A binder for this site on Chlamydia 2-C-methyl-D-erythritol 4-phosphate cytidylyltransferase faced a mixed surface, where hydrophobic side chains lay among several carboxylates and an arginine on a stretch of helix and loop. Covering nonpolar groups generally favors binding, whereas taking water away from nearby charges carries a cost.

Target sequence: MDPKCSLILLSGGKGERFGANQPKQYLPFQGEPLILHALKTALHIPEITEVIVVCDVSYRHIFEGFPVKFAESGKRRQDSVFSGLQHVSNPWVLIHDGVRPFIYPDEVTELIAVAQQTGAATLVSNVPYTIKQRHPVKTLDRDALSIVHTPQCVKTEILSAGLEFASREGITLVDDTQAAELLDIPVSLVSSKHPQIKITYPEDLTIAHALL

Starting minibinder, 68 residues: MELLEREIPLLARVLRSLIRKLRRAARGEGGMTPEEFERRFRRAIGVARLLKEFIEEEARRRREEERQ

The predicted pose of the binder on its target:
């Protein structure tokens, strides 16, 4: 079987300042905008035959010379996903946050394969720290929990129908595989064997650099 | 276009699956809590509404094509 995937690369952050006058995903990392590190890796993954960058028009120049399509950002993350989805031509879609510089081809291949069995899969890792619920205060069983990362992989029709369902029901999604959950379709978890980082704070860039 | 055609069969399968689960719960099978039952029942209603909307949209599109 020859699984063809489209990648929706989310880059909709706007007006956020991260010690600089531009969004986090465009800050310098190894001499070029951070998001290009993930993009370059993705473009060498054989299963990814189409890439849609979801960003404000004013940032499209950053992607000049790359074989990508563009879609406009929405108000919410799920609106940006829906916008990118309108340009998807493959039966499977990967969704990735532009503030995550590292994509690992081996686990993307596994993620796609697992998603094909169930309709949706997400990359996860174990919880390394004790987690407290606030109200009421209690320690949670971290072995029953997972940290969710991207990429996430969903059958295109499931993502589309789930986003439409969420829109009509007034539901805000927190991750992309929740679209499958809304349709009562189970989501598979794929454990990452690599360090996962989402650039949230300035010190995360230092950490990302150390992971090279 | 193809997404809409694929979505109708998908939603029909989803609705069928939800109804089957609710029927099993009515027989005392599956261990579903009352809260879970209510949530799934509301999901089934929402899926049925969405399915109806897509079927109506497809019927409108076909009528417009016939007029050309």
């Amino acid at each position: 079987m020859d699984p063809k995937c489209s990648l929706i690369l989310l880059s909709g952050g706007k007006g956020e300042r991260f010690g600089a006058n531009q969004p986090k995903q465009y800050l310098p990392f190894q001499g070029e905008p951070l998001i290009l590190h993930a993009l370059k890796t993705a473009l060498h993954i054989p299963e990814i035959t189409e890439v849609i960058v979801v960003c404000d028009v004013s940032y499209r120049h950053i992607f000049e010379g790359f074989p990508v399509k563009f879609a406009e950002s929405g108000k919410r993350r799920q609106d940006s996903v829906f916008s990118g989805l309108q340009h998807v031509s493959n039966p499977w879609v990967l969704i990735h946050d532009g503030v995550r510089p590292f994509i690992y081809p081996d686990e993307v291949t596994e993620l796609i394969a697992v998603a094909q069995q169930t309709g949706a899969a997400t990359l996860v890792s174990n919880v390394p720290y004790t987690i407290k619920q606030r109200h009421p205060v209690k320690t949670l069983d971290r072995d029953a929990l997972s940290i969710v990362h991207t990429p996430q992989c969903v059958k295109t029709e499931i993502l589309s129908a789930g986003l439409e369902f969420a829109s009509r029901e007034g539901i805000t999604l927190v991750d992309d595989t929740q679209a499958a959950e809304l349709l009562d379709i189970p989501v598979s978890l794929v454990s990452s064997k690599h360090p996962q980082i989402k650039i949230t704070y300035p010190e995360d860039l230092t950490i990302a650099h150390a992971l090279l | 276009m193809e997404l809409l055609e694929r979505e109708i069969p998908l939603l029909a399968r989803v609705l069928r699956s939800l109804i089957r689960k609710l029927r099993r719960a009515a027989r005392g099978e599956g261990g579903m809590t009352p809260e879970e039952f209510e949530r799934r029942f509301r999901r089934a209603i929402g899926v049925a509404r969405l399915l109806k909307e897509f079927i109506e949209e497809e019927a409108r599109r076909r009528r417009e094509e016939e007029r050309q």

All structures and binding outcomes here were predictions drawn from modeled interfaces, not measurements. The binder met the target with two helices, and a script chose the edits, applying each variant's changes to the running best.

The predicted outcome of Glu7→Val + Leu50→Phe for engagement of the target was a large loss, and the starting design stayed. In binder helix 1, Glu7 had hydrogen-bonded to target Ser160 and the Ala161 backbone, whereas valine only rested against Ala161. In helix 2, Phe50 met target Glu164, Phe165 and Arg168, as leucine had. This variant alone could not apportion the loss.

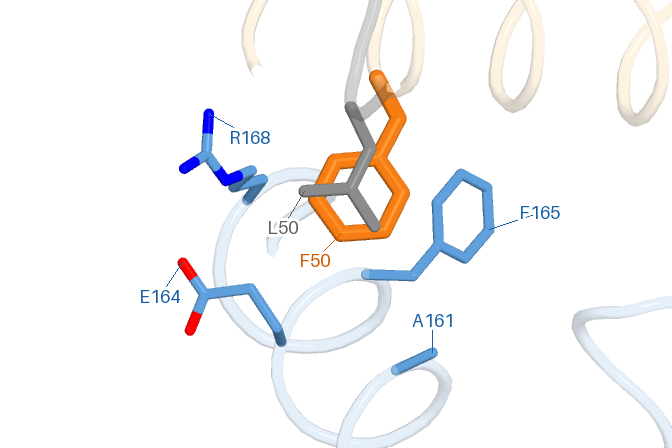
Leu50→Phe beside target Ala161, Glu164, Phe165 and Arg168, with the old side chain gray, the new one orange and target residues blue. Here and below, any dashes link polar atoms that lie close in one sampled model; some don't hold up in repeat predictions, and the text doesn't count them.

Once Arg43→Leu was made, the modeled interaction was strengthened, and the edit was carried forward. This helix 2 position gave up a hydrogen bond to the target's Glu181 backbone, kept its contacts with Phe165 and Leu182, and added Leu183. Binder Arg39 also gained a salt bridge to target Asp184. Leucine plausibly suited these nonpolar neighbors better than the long arginine did.

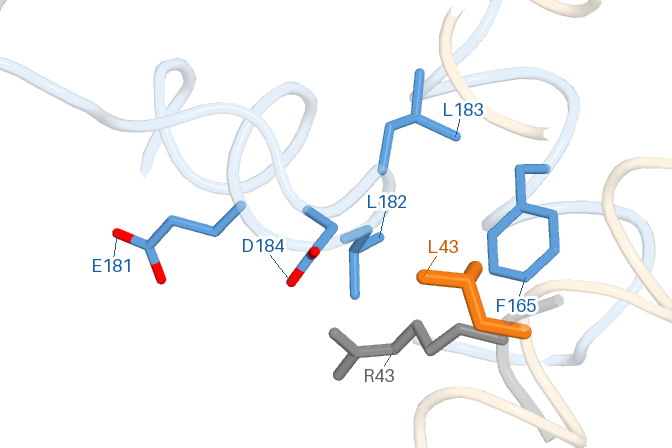
Arg43→Leu with target Phe165 and Glu181 through Asp184.

The Leu50→Phe variant was expected to bind far less tightly than the running best and was dropped. The ring kept leucine's partners, but over on helix 1, Arg6 lost its salt bridge to target Glu157, Leu3 lost contacts, and Glu7 approached the like-charged target Glu164. The extra bulk may have shifted the whole binder, and could account for the earlier paired loss.

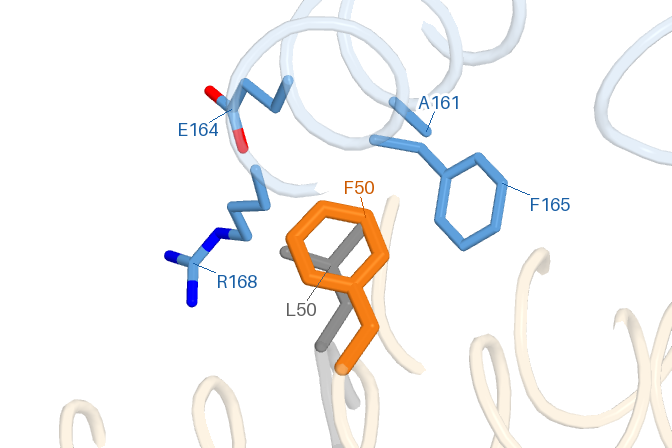
Leu50→Phe among target Ala161, Glu164, Phe165 and Arg168.

For Gly46→Ser, the computed outcome was a large loss of engagement, so glycine remained. On helix 2, it had only grazed target Phe165 and Glu169. Serine pressed against Phe165, while binder Leu50 lost touch with target Glu164. The helix probably passed too close to the target here to accept even a small polar side chain.

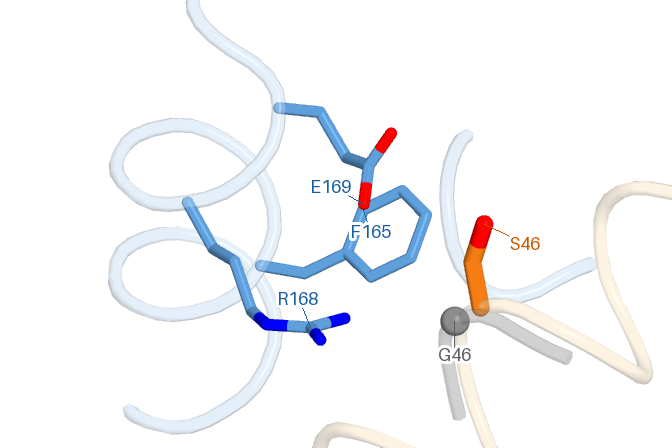
Gly46→Ser near target Phe165, Arg168 and Glu169.

With Glu7→Met in place, the predicted interaction was strengthened, giving a new running best. Methionine lay across target Glu157, Ser160 and Ala161, without glutamate's hydrogen bonds to the latter two. A flexible, neutral chain likely gained more by covering this surface, and by removing a negative charge from acidic surroundings, than those bonds had supplied.

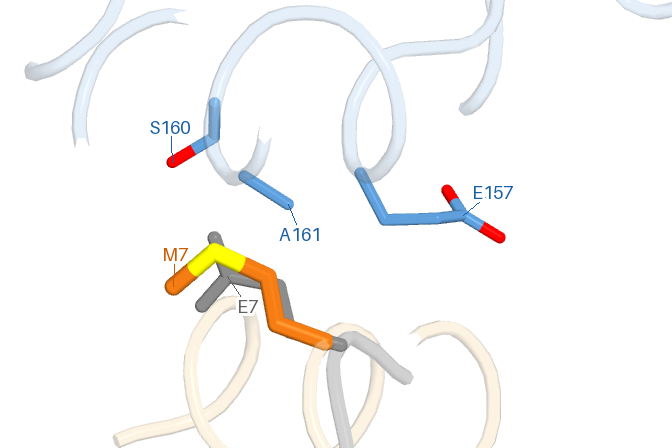
Glu7→Met with target Glu157, Ser160 and Ala161.

The Pro9→Ala + Arg40→Lys variant was predicted to bind more tightly than the running best, and both edits were kept. Position 9 in helix 1 had no lasting target contact before or after. In helix 2, Lys40 retained arginine's salt bridge to target Asp184 but not its packing. Binder Arg39 lost its own bridge, and Leu43 drew away from target Leu182 and Leu183. These contacts did not explain the gain. Replacing proline may have steadied the helix, but neither edit was tested alone.

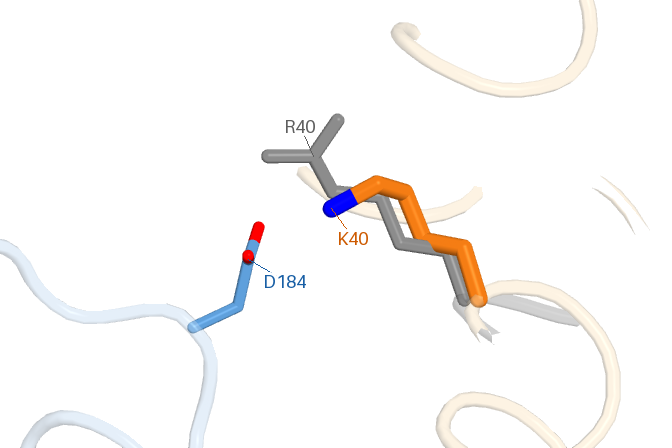
Arg40→Lys beside target Asp184.

The outcome of Glu35→Ala + Arg42→Lys for modeled engagement was essentially no change, and the pair was not adopted. Neither helix 2 position made sustained contact with the target in either form, consistent with a neutral result.

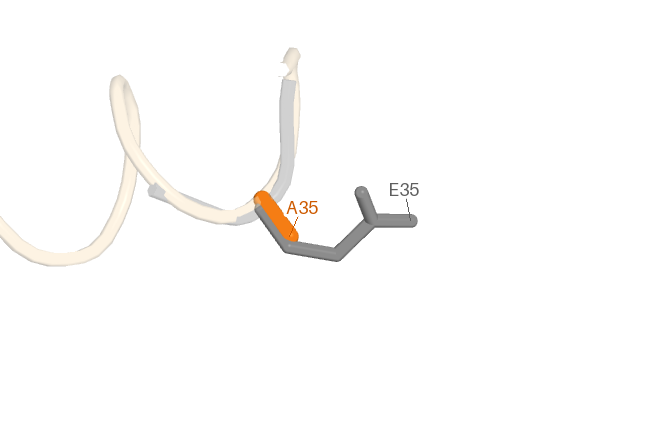
Glu35→Ala, with no target residue near enough to draw.

Once Leu18→His was made, the computed interaction was undermined, and leucine was retained. Both residues leaned on target Asp184 from helix 1, and binder Leu11 picked up a contact with target Ala161, so the contacts offered no clear cause. The flat, polar imidazole may have fitted less well than a branched aliphatic chain.

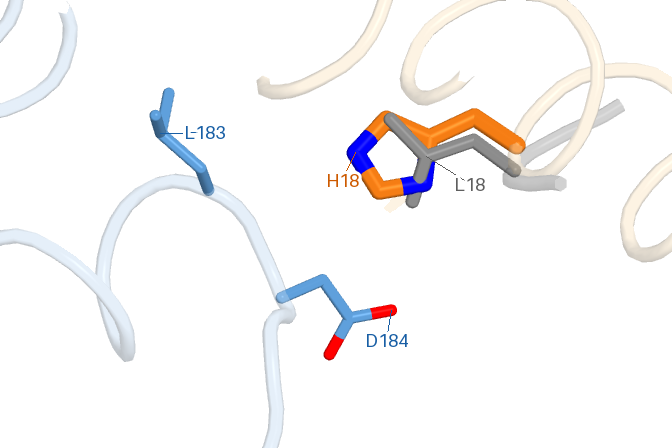
Leu18→His next to target Leu183 and Asp184.

The Leu11→Tyr variant was expected to bind much more weakly than the running best and was set aside. Leucine had touched target Leu183 from helix 1. Tyrosine instead reached Ala161 and Phe165 and hydrogen-bonded to the Ala161 backbone. Although binder Arg13 gained a salt bridge to target Glu157, Leu3 lost its packing against Thr156 and Glu157, and Arg6 against Glu157. The large ring may have levered the start of the helix away.

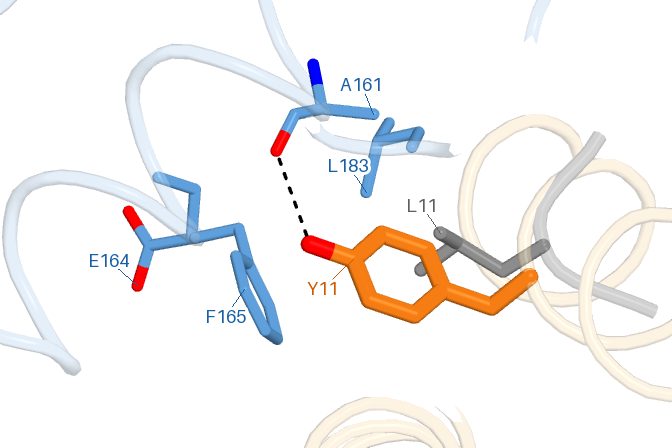
Leu11→Tyr among target Ala161, Glu164, Phe165 and Leu183.

The predicted result of Glu2→Ala + Lys40→Tyr was a loss of engagement, and neither edit went forward. Position 2 in helix 1 had no steady partner on the target either way. Tyr40 lay against target Asp184 and replaced lysine's salt bridge with a hydrogen bond. Losing the charge pair was a plausible cause, though not an isolated one.

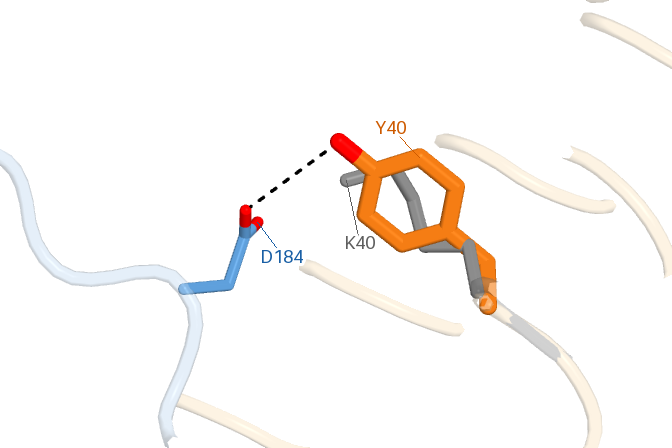
Lys40→Tyr beside target Asp184.

After Arg6→Glu + Arg49→Gln, the modeled interaction was weakened, leaving the running best unchanged. Reversing the charge at binder position 6 turned a salt bridge with target Glu157 into a close approach between carboxylates. Position 49 in helix 2, previously without a steady partner, gained a hydrogen bond to target Arg168. Repulsion probably outweighed that bond, although the two effects were not separated.

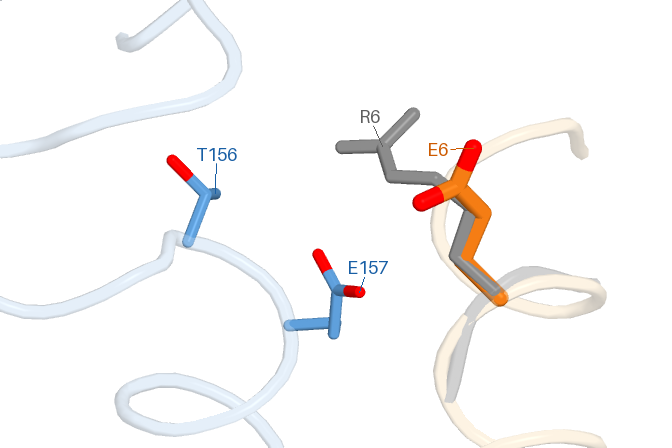
Arg6→Glu with target Thr156 and Glu157.

The Leu18→Tyr variant was computed to bind less tightly than the running best and was discarded. Tyrosine kept the contact with target Asp184 and added a hydrogen bond to the Leu182 backbone, while binder Val14 moved from target Ile185 to Leu183. Together with the histidine result, this suggested that rings suited position 18 less well than leucine, even with an added bond.

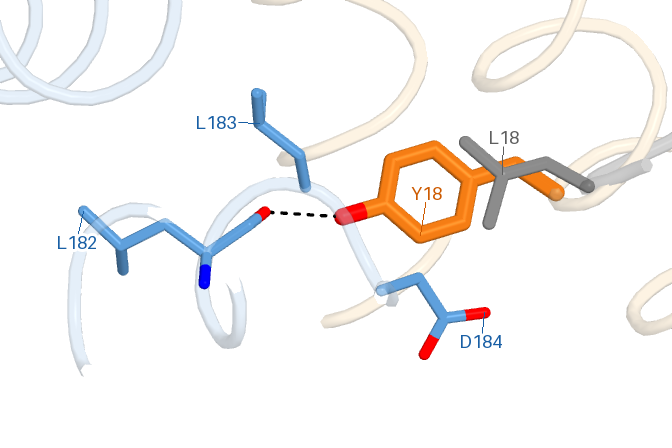
Leu18→Tyr near target Leu182, Leu183 and Asp184.

The outcome of Leu10→Met + Glu53→Asn for predicted engagement was a loss, so both original residues stayed. In helix 1, Met10 kept leucine's contacts with target Glu157 and Ile158 and also reached Leu183. In helix 2, Asn53 still touched target Arg168 but lacked the charge for glutamate's salt bridge. That lost pairing could explain the decline, but methionine may have contributed.

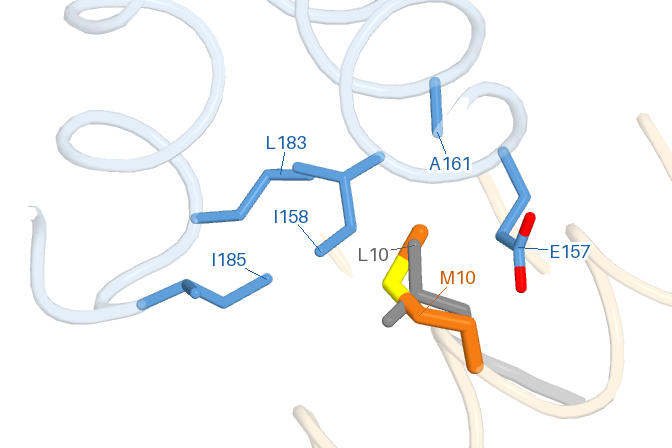
Leu10→Met among target Glu157, Ile158, Ala161, Leu183 and Ile185.

Once Val14→Met was made, the modeled interaction was severely undermined, and valine was kept. This helix 1 position exchanged target Ile185 for Leu183. Farther along the helix, Leu18 lost its contact with target Asp184 and Lys21 its salt bridge, while binder Arg39 and Leu43 engaged that aspartate. The longer chain seemed to displace this part of helix 1 from the target loop.

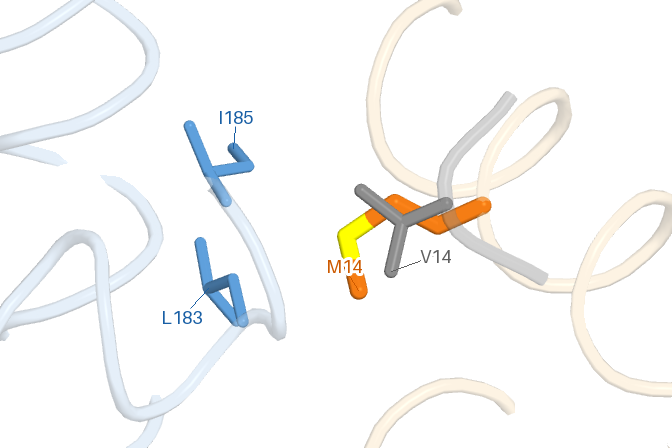
Val14→Met with target Leu183 and Ile185.

The Leu43→Lys variant was expected to bind about as well as the running best, which kept its leucine. Lysine gave up contact with target Phe165 but lay along Leu182, hydrogen-bonded to the Glu181 backbone and formed a salt bridge with Asp184. Polar contacts apparently could stand in for nonpolar ones here, so leucine's earlier advantage over arginine was unlikely to reflect charge removal alone.

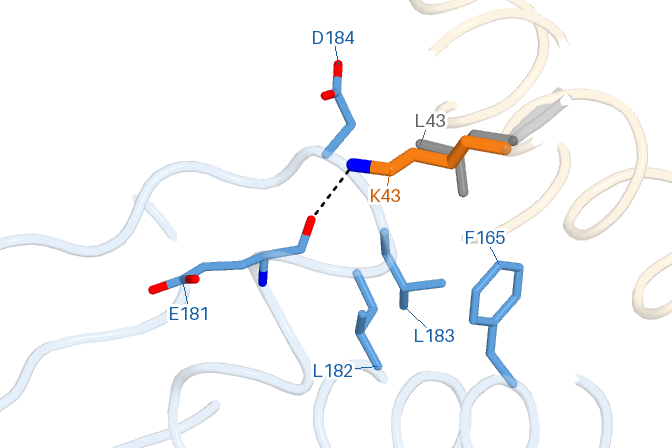
Leu43→Lys with target Phe165 and Glu181 through Asp184.

For Leu10→Met + Phe54→Arg, the computed outcome was a large loss, and the pair was rejected. Met10 touched target Glu157 and Ile158, as leucine had. In helix 2, Arg54 replaced the ring's packing against target Glu164 with a salt bridge, and binder Glu53 no longer nestled against target Arg168. Aromatic cover may have been worth more than the new charge pair, though neither edit was tried alone.

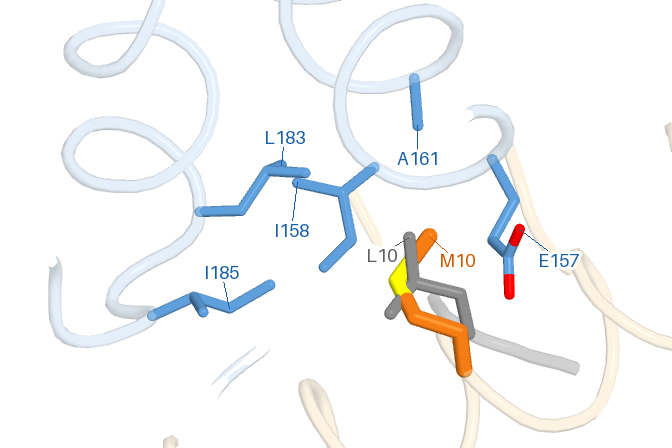
Leu10→Met beside target Glu157, Ile158, Ala161, Leu183 and Ile185.

The overall best design carried Glu7→Met + Pro9→Ala + Arg40→Lys + Arg43→Leu. It was predicted to bind far better than the start, with a confidently modeled interface.

Final sequence: MELLERMIALLARVLRSLIRKLRRAARGEGGMTPEEFERKFRLAIGVARLLKEFIEEEARRRREEERQ

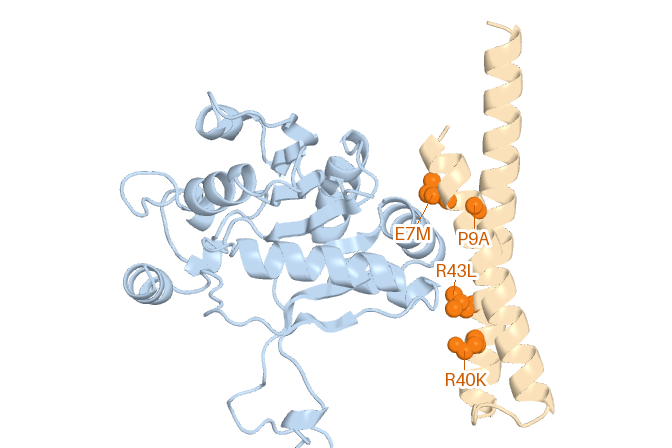
The final complex, with the target pale blue, the binder pale orange and side chains that differ from the start as orange spheres.

The predictions favored a nonpolar binder face with closely matched side-chain sizes. On helix 1, that meant Met7 over target Glu157, Ser160 and Ala161, Leu11 against Leu183, Val14 against Ile185 and Leu18 against Asp184, with binder Leu3 and Leu10 covering target Thr156 to Ile158. On helix 2, it meant Gly46 and Leu50 beside target Phe165, probably Phe54 over Glu164, and leucine or lysine at position 43. Around this face, the favored design paired binder Arg6 with target Glu157, Lys21 and Lys40 with Asp184, and Glu53 with Arg168, though none of these pairs was tested in isolation.

The models disfavored added bulk at binder positions 11, 14, 46 and 50, and rings at 18. Less certainly, they argued against acidic residues facing target Glu157 and against proline within helix 1. A new hydrogen bond or salt bridge was no assurance of better predicted binding, especially where it came at the expense of existing packing.